Substitutions in a nanobody modelled against a Chryseobacterium transcriptional regulator

The target is a helix-turn-helix transcriptional regulator from Chryseobacterium, or possibly one domain of it.

Target sequence: KMIQEKLRTLRKQKKMSQETMAKILSTDTSSYSRKENGKSKIHDDEWEKLAKALEVSVDDIKESEFSGNCSQ

Starting nanobody, numbered sequentially along the chain: QVQLQESGGGLVQPGGSLRLSCSASGSISGIFAMGWYRQALGKQRELVANIFTGGITDYIDSVKGRFTISRDNAKNMVYLQMNSLKPEDTAVYFCNALPVPKRVTEIVSDYWGQGTQVTVSS

This is the structural model for those sequences.
């Protein structure tokens, strides 16, 4: 699991709260916060929903597999 | 360039209602979000409500159930219906528009109105 730095940065740039992102995923704010902080998985369908709401591509918000943002 | 103009502020008794309007003009295509911020005397400007593309809304907790943001895309208007007003709601209210960036990594500046005073006297 990876800290979602690209997602967090873009969400803040677009002035979206974690509560709004949770609404997009039909979940609660604490569950979204865990996803953004890398403590729970973001599934493929969730990536598509987030990308659509932010009006970007999934590649703009999803960390690459070789990213150094993974915690041990 | 986008120009924003607020209206509808004024003096009201506690428990009363006001409706703020914000007219957007200029190059208004490409606006991702519009919203209302407020600044009380001696405090930092704070978000009150946003409405995003697709109609999703967001509010700070202190106004939930009392304030309603809405948008009329045909008229390029955003509204803030404020009910059950409290002295704590006294502030200058600013309309804000956030453009869609030209590139994902672009840092874009918001557009701001001049503000409209809301005073809830007690």
């Amino acid at each position: 699991k990876m800290i979602q730095e690209k997602l967090r940065t873009l969400r803040k740039q677009k002035k979206m709260s974690q509560e709004t992102m949770a609404k997009i995923l039909s979940t609660d704010t604490s569950s979204y916060s865990r996803k953004e902080n890398g403590k729970s998985k973001i599934h493929d369908d969730e990536w598509e929903k987030l990308a659509k709401a932010l009006e970007v591509s999934v590649d703009d918000i999803k960390e690459s597999e070789f990213s150094g943002n993974c915690s041990q | 360039q986008v120009q924003l103009q607020e209206s509808g502020g004024g003096l009201v008794q506690p428990g009363g209602s006001l409706r703020l309007s914000c007219s957007a003009s200029g190059s208004i295509s490409g606006i991702f979000a519009m919203g209302w911020y407020r600044q009380a005397l001696g405090k930092q400007r704070e978000l009150v409500a946003n409405i995003f593309t697709g109609g999703i809304t967001d509010y700070i907790d202190s106004v939930k159930g009392r304030f309603t943001i809405s948008r009329d895309n045909a008229k390029n208007m955003v509204y803030l219906q404020m009910n059950s007003l409290k002295p704590e709601d006294t502030a200058v209210y600013f309309c804000n528009a956030l453009p869609v960036p030209k590139r994902v990594t672009e840092i874009v500046s918001d557009y701001w109105g001049q503000g409209t005073q809301v005073t809830v006297s007690s």

All structures and effects described here are computational predictions, and none has been confirmed by experiment.

The sequence containing F32I+D58L+V104T is predicted to bind the target more loosely than the starting design, which serves as the parent. In the parent, F32 of CDR1 rests against target K14, M16, L54 and E55, D58 of CDR2 hydrogen-bonds to target S17 and T20, and V104 of CDR3 lies against target L10 and D60. The variant cannot be placed reliably, so the lost aromatic ring, the lost carboxylate and the more polar threonine are all possible causes.

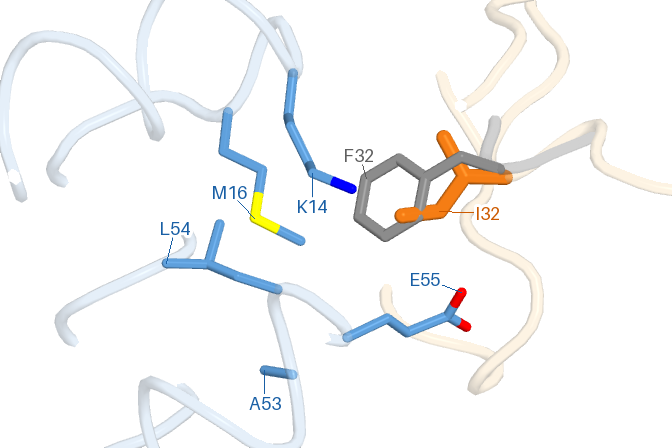
F32I overlaid on the parent's pose near target K14, M16, L54 and E55, with the old side chain gray, the new one orange and target residues blue. In every panel, a dashed line is a polar contact in that particular model; the discussion ignores those that don't recur across predictions.

Incorporating T57Y+D58I is expected to reduce affinity. Binder T57 hydrogen-bonds to target K23 through its backbone, which tyrosine could in principle still do, whereas isoleucine cannot accept the bonds that D58 receives from target S17 and T20. This casts suspicion on position 58, although the variant's pose is uncertain and the bulk of tyrosine may also matter.

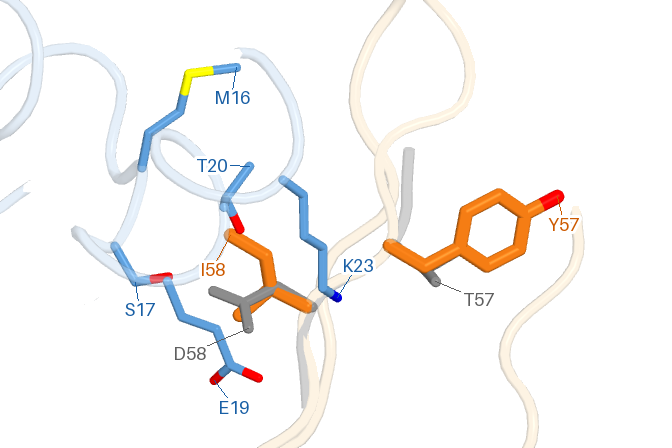
T57Y and D58I overlaid on the parent's pose, with target S17, E19, T20 and K23.

The binder is next changed by F32L+I56L+L98G, and the predicted consequence is impaired binding. In the parent, I56 of CDR2 meets target I24, and L98 of CDR3 lies along target K14 and K15. Glycine removes that side chain altogether, while leucine offers less surface than F32. Poorer packing is a reasonable inference, but no dependable pose supports it.

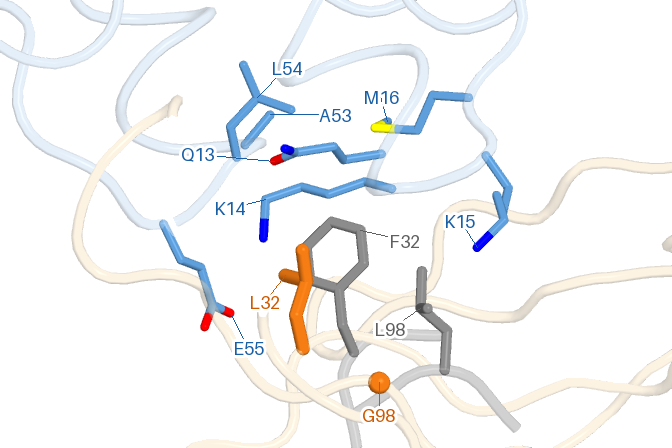
F32L and L98G, with target residues including K14, K15, M16 and L54.

For the I56M+N96D+L98F variant, predicted affinity relative to the parent stays about level. M56 exchanges the contact with target I24 for T20 and K23. In CDR3, D96 forms a salt bridge with target K15, which asparagine only grazed, and F98 reaches target Q13 as well as K14 and K15. Binder D58 also ceases to sit near the like charge of target E19. These seemingly useful changes bring no net gain, for reasons the contacts do not reveal, and the parent is retained.

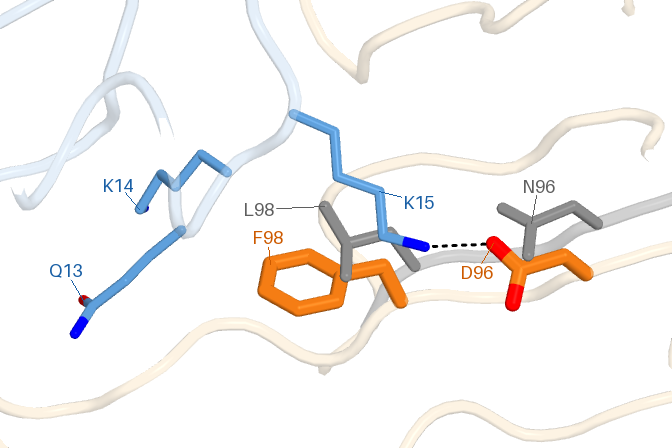
L98F and N96D beside target Q13, K14 and K15.

Introducing I56M+D58K into the binder lowers its predicted affinity. Lysine might seem a good partner for the nearby target E19, but it cannot stand in for aspartate as an acceptor for target S17 and T20. Since I56M has just appeared in a neutral variant, D58K is the likelier cause, though it is not tested alone and the binding geometry is unresolved.

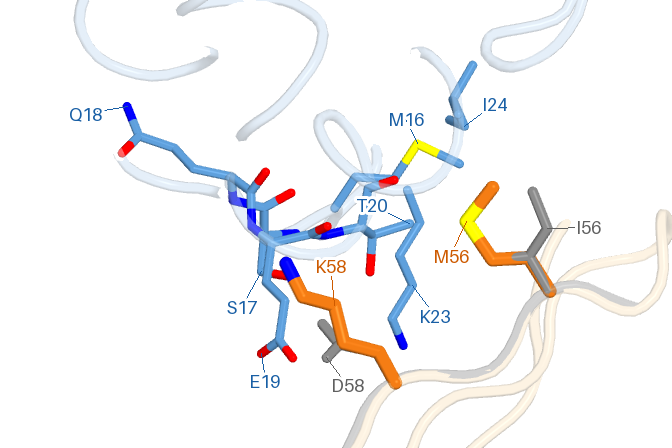
D58K and I56M overlaid on the parent's pose, with target S17, E19, T20, K23 and I24.

The sequence containing F52D+P101I+V104T is modelled as binding more loosely. F52 of CDR2 covers target K15, M16 and T20, and aspartate replaces that broad nonpolar face with a small charged group. P101 only brushes target K14, but its ring may constrain CDR3, while V104T puts a hydroxyl where valine met target L10. The model finds no convincing arrangement, and the three effects cannot be separated.

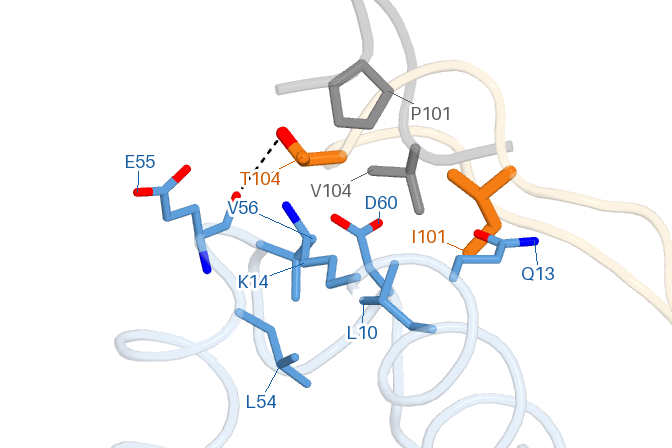
V104T and P101I, with target residues including L10, Q13, K14 and D60.

Incorporating D58A+V104N+D110F is predicted to reduce affinity. Alanine gives up the hydrogen bonds to target S17 and T20, asparagine brings an amide to the contact with target L10, and phenylalanine removes the salt bridge between D110 of CDR3 and target K15. Each plausibly costs something, although the variant's own contacts remain undetermined.

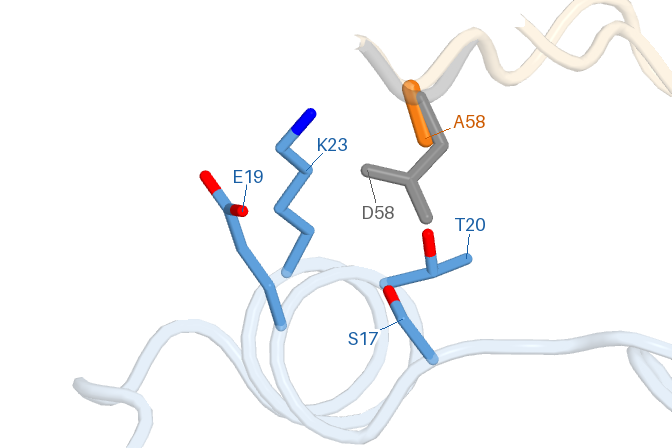
D58A overlaid on the parent's pose, with target S17, E19, T20 and K23.

The binder is then changed by I107T alone, with essentially no net effect on predicted binding. I107 in CDR3 has no persistent contact with the target, which may explain why a smaller, more polar residue makes little difference. The variant's pose is uncertain, and the substitution is not kept.

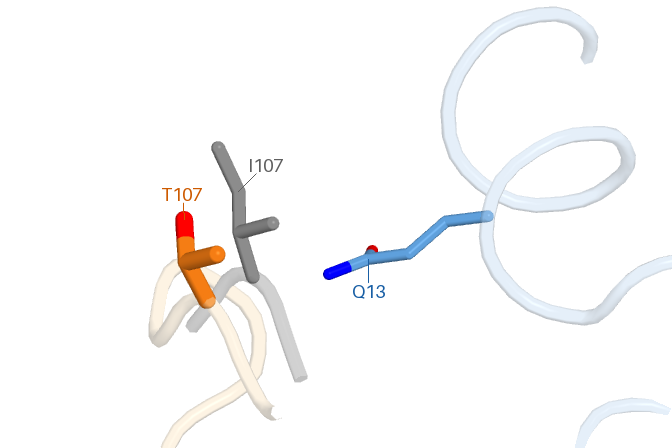
I107T, shown with target Q13.

For the F32E+D58F+N96G variant, computed affinity falls. Glutamate puts a negative charge where F32 met target M16, L54 and the acidic E55, and phenylalanine at 58 cannot reproduce the bonds to target S17 and T20. Both seem more disruptive than losing the marginal contact of N96 with target K15, but without a trustworthy pose this remains an inference.

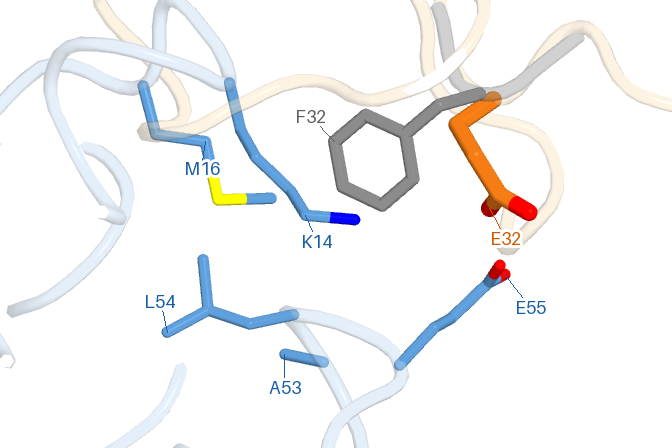
F32E overlaid on the parent's pose, with target K14, M16, A53, L54 and E55.

Introducing T57I leaves predicted affinity about where it was. The parent's bond from this position to target K23 uses the backbone, so the threonine hydroxyl may be dispensable. Whether the bond survives is unclear, because the variant is not positioned with confidence, and T57 is retained.

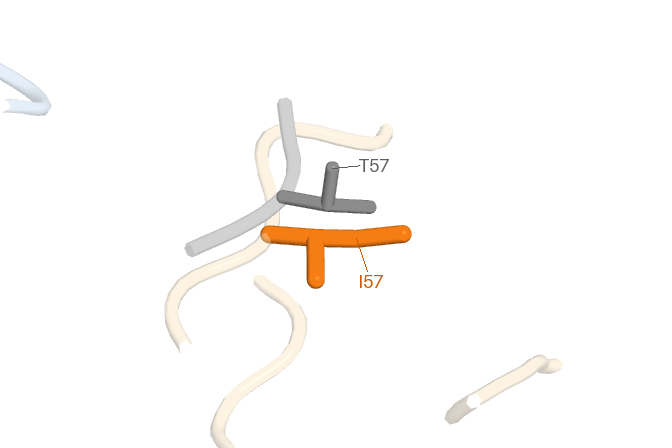
T57I, with no target residue close enough to be drawn.

The sequence containing N50Y is predicted to bind more loosely. N50 of CDR2 makes only glancing contact with target K15, so little direct interaction is at stake. The much larger tyrosine may crowd that lysine or neighbouring binder residues, though there is no reliable model of the complex to show it.

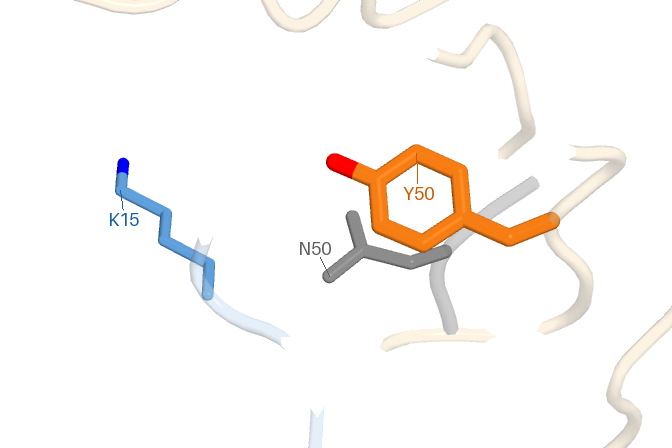
N50Y beside target K15.

Incorporating D58E is expected to boost affinity, and this variant becomes the parent. Glutamate preserves the hydrogen bonds to target S17 and T20, adds one to the backbone of S17, and no longer sits close to the like charge of target E19. Elsewhere, binder N96 gains a hydrogen bond to target K15, and binder D110 now also rests against that lysine. In this background, the extra methylene appears to let the carboxylate settle more favorably.

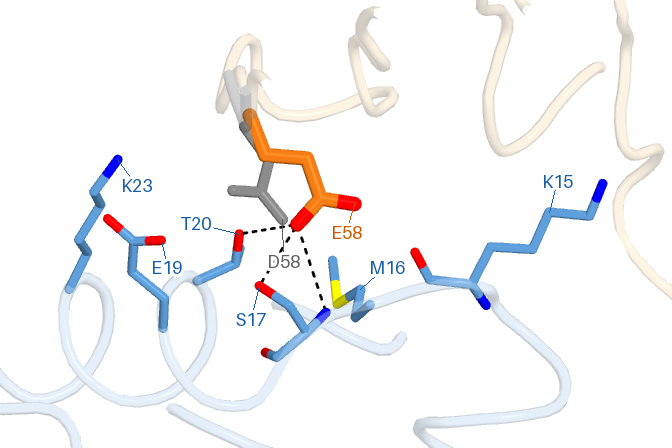
D58E, with target residues including K15, S17, E19 and T20.

The new parent is changed by F32Y+T57S+L98V, and what follows is a large impairment of predicted binding. T57 now only skims target T20 and K23, so serine seems the least likely culprit. Tyrosine adds a hydroxyl to the ring seated against target K14, M16, L54 and E55, and valine shortens the side chain lying along target K14 and K15. Either could disturb the fit, but no credible pose emerges, and the size of the loss is unexplained.

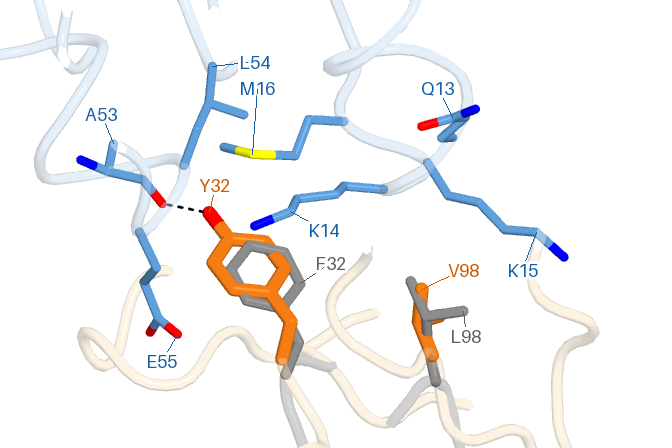
F32Y and L98V, with target residues including K14, K15, M16, L54 and E55.

For the A33T+T53G+V100G variant, predicted affinity rises, and all three substitutions are carried forward. T33 of CDR1 hydrogen-bonds to the backbone of target K14, where alanine had no steady contact. G53 of CDR2 gives up threonine's hydrogen bond to target E55 and merely grazes it, while G100 of CDR3 comes into light contact with target K14. Binder E58 settles against target S17 and T20, and P101 against L10, whereas V104 leaves target D60 and D110 loses its packing against K15. The new backbone bond and more flexible loops may together reseat the binder, but no single substitution can be credited.

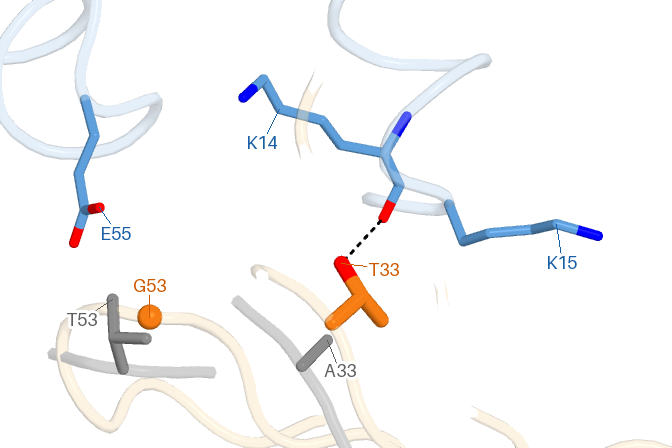
T53G and A33T, with target K14, K15 and E55.

Introducing I56W+V104I+S109Y raises predicted affinity, giving the next parent. Where isoleucine reached only target I24, W56 spreads across T20, K23 and I24, a helical surface whose nonpolar atoms suit a broad ring. I104 keeps the contacts that valine had by now acquired, lying against target K6, T9 and L10 with a backbone hydrogen bond to Q13. Position 109 in CDR3 has no lasting target contact before or after. Tryptophan offers the most visible explanation, although its effect is not isolated.

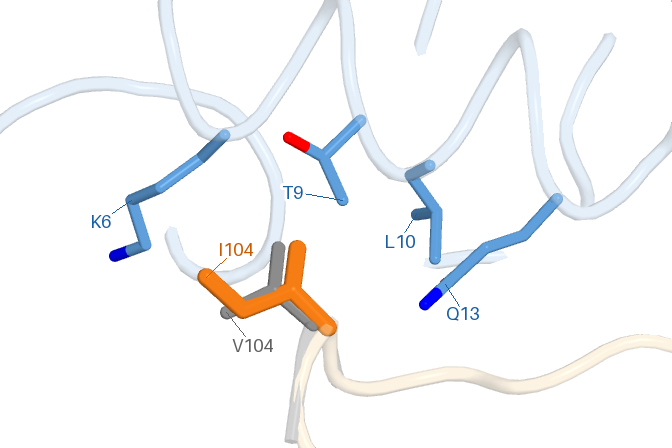
V104I beside target K6, T9, L10 and Q13.

The sequence containing S29A+E58D is predicted to bind more tightly, and both substitutions are kept. Position 29 in CDR1 makes no steady target contact as either residue. The restored D58 retains glutamate's hydrogen bonds to target S17, its backbone and T20, while no longer packing against T20. Binder T57 gains a backbone hydrogen bond to target T20, and framework K64 recovers a salt bridge with target E19 that the starting design had. Because glutamate was favored earlier, the preferred length may depend on the surrounding residues, or S29A may help indirectly.

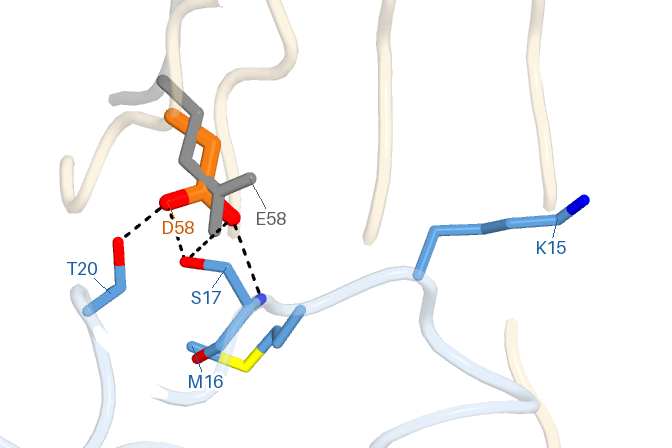
E58D, with target K15, M16, S17 and T20.

This last variant is the best overall, with a confidently modelled interface and far better predicted binding than the starting design. It carries S29A+A33T+T53G+I56W+V100G+V104I+S109Y.

Final sequence: QVQLQESGGGLVQPGGSLRLSCSASGSIAGIFTMGWYRQALGKQRELVANIFGGGWTDYIDSVKGRFTISRDNAKNMVYLQMNSLKPEDTAVYFCNALPGPKRITEIVYDYWGQGTQVTVSS

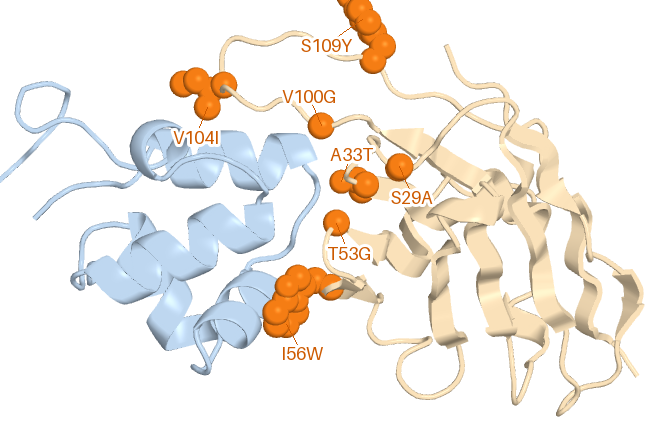
The final complex, with the target pale blue, the binder pale orange and side chains that differ from the start as orange spheres.

The predictions favor a binder that surrounds the target's K15 to S17 loop and its flanking helices with nonpolar side chains and well-placed hydrogen bonds. Binder F32 covers target K14, M16 and A53 to E55, F52 covers K15 and M16, and W56 spans T20, K23 and I24. In CDR3, L98 lies along target K14 and K15, P101 meets L10 and Q13, and an aliphatic residue at 104 meets K6, T9 and L10. The favored polar anchors are a carboxylate at 58, either aspartate or glutamate, for target S17 and T20, and T33 for the backbone of target K14. The backbones of binder residues 57, 101 and 104 bond to target T20, K14 and Q13 respectively, and salt bridges join binder K64 to target E19 and binder R103 to target D60.

The predictions disfavor tyrosine at 50 and every tested variant that replaces F32 or F52, removes the acid at 58, shrinks L98 or makes position 104 polar. Apart from N50Y, these warnings come from combined substitutions, so they are best read as chemistry to preserve, with the cost of each individual change still unknown.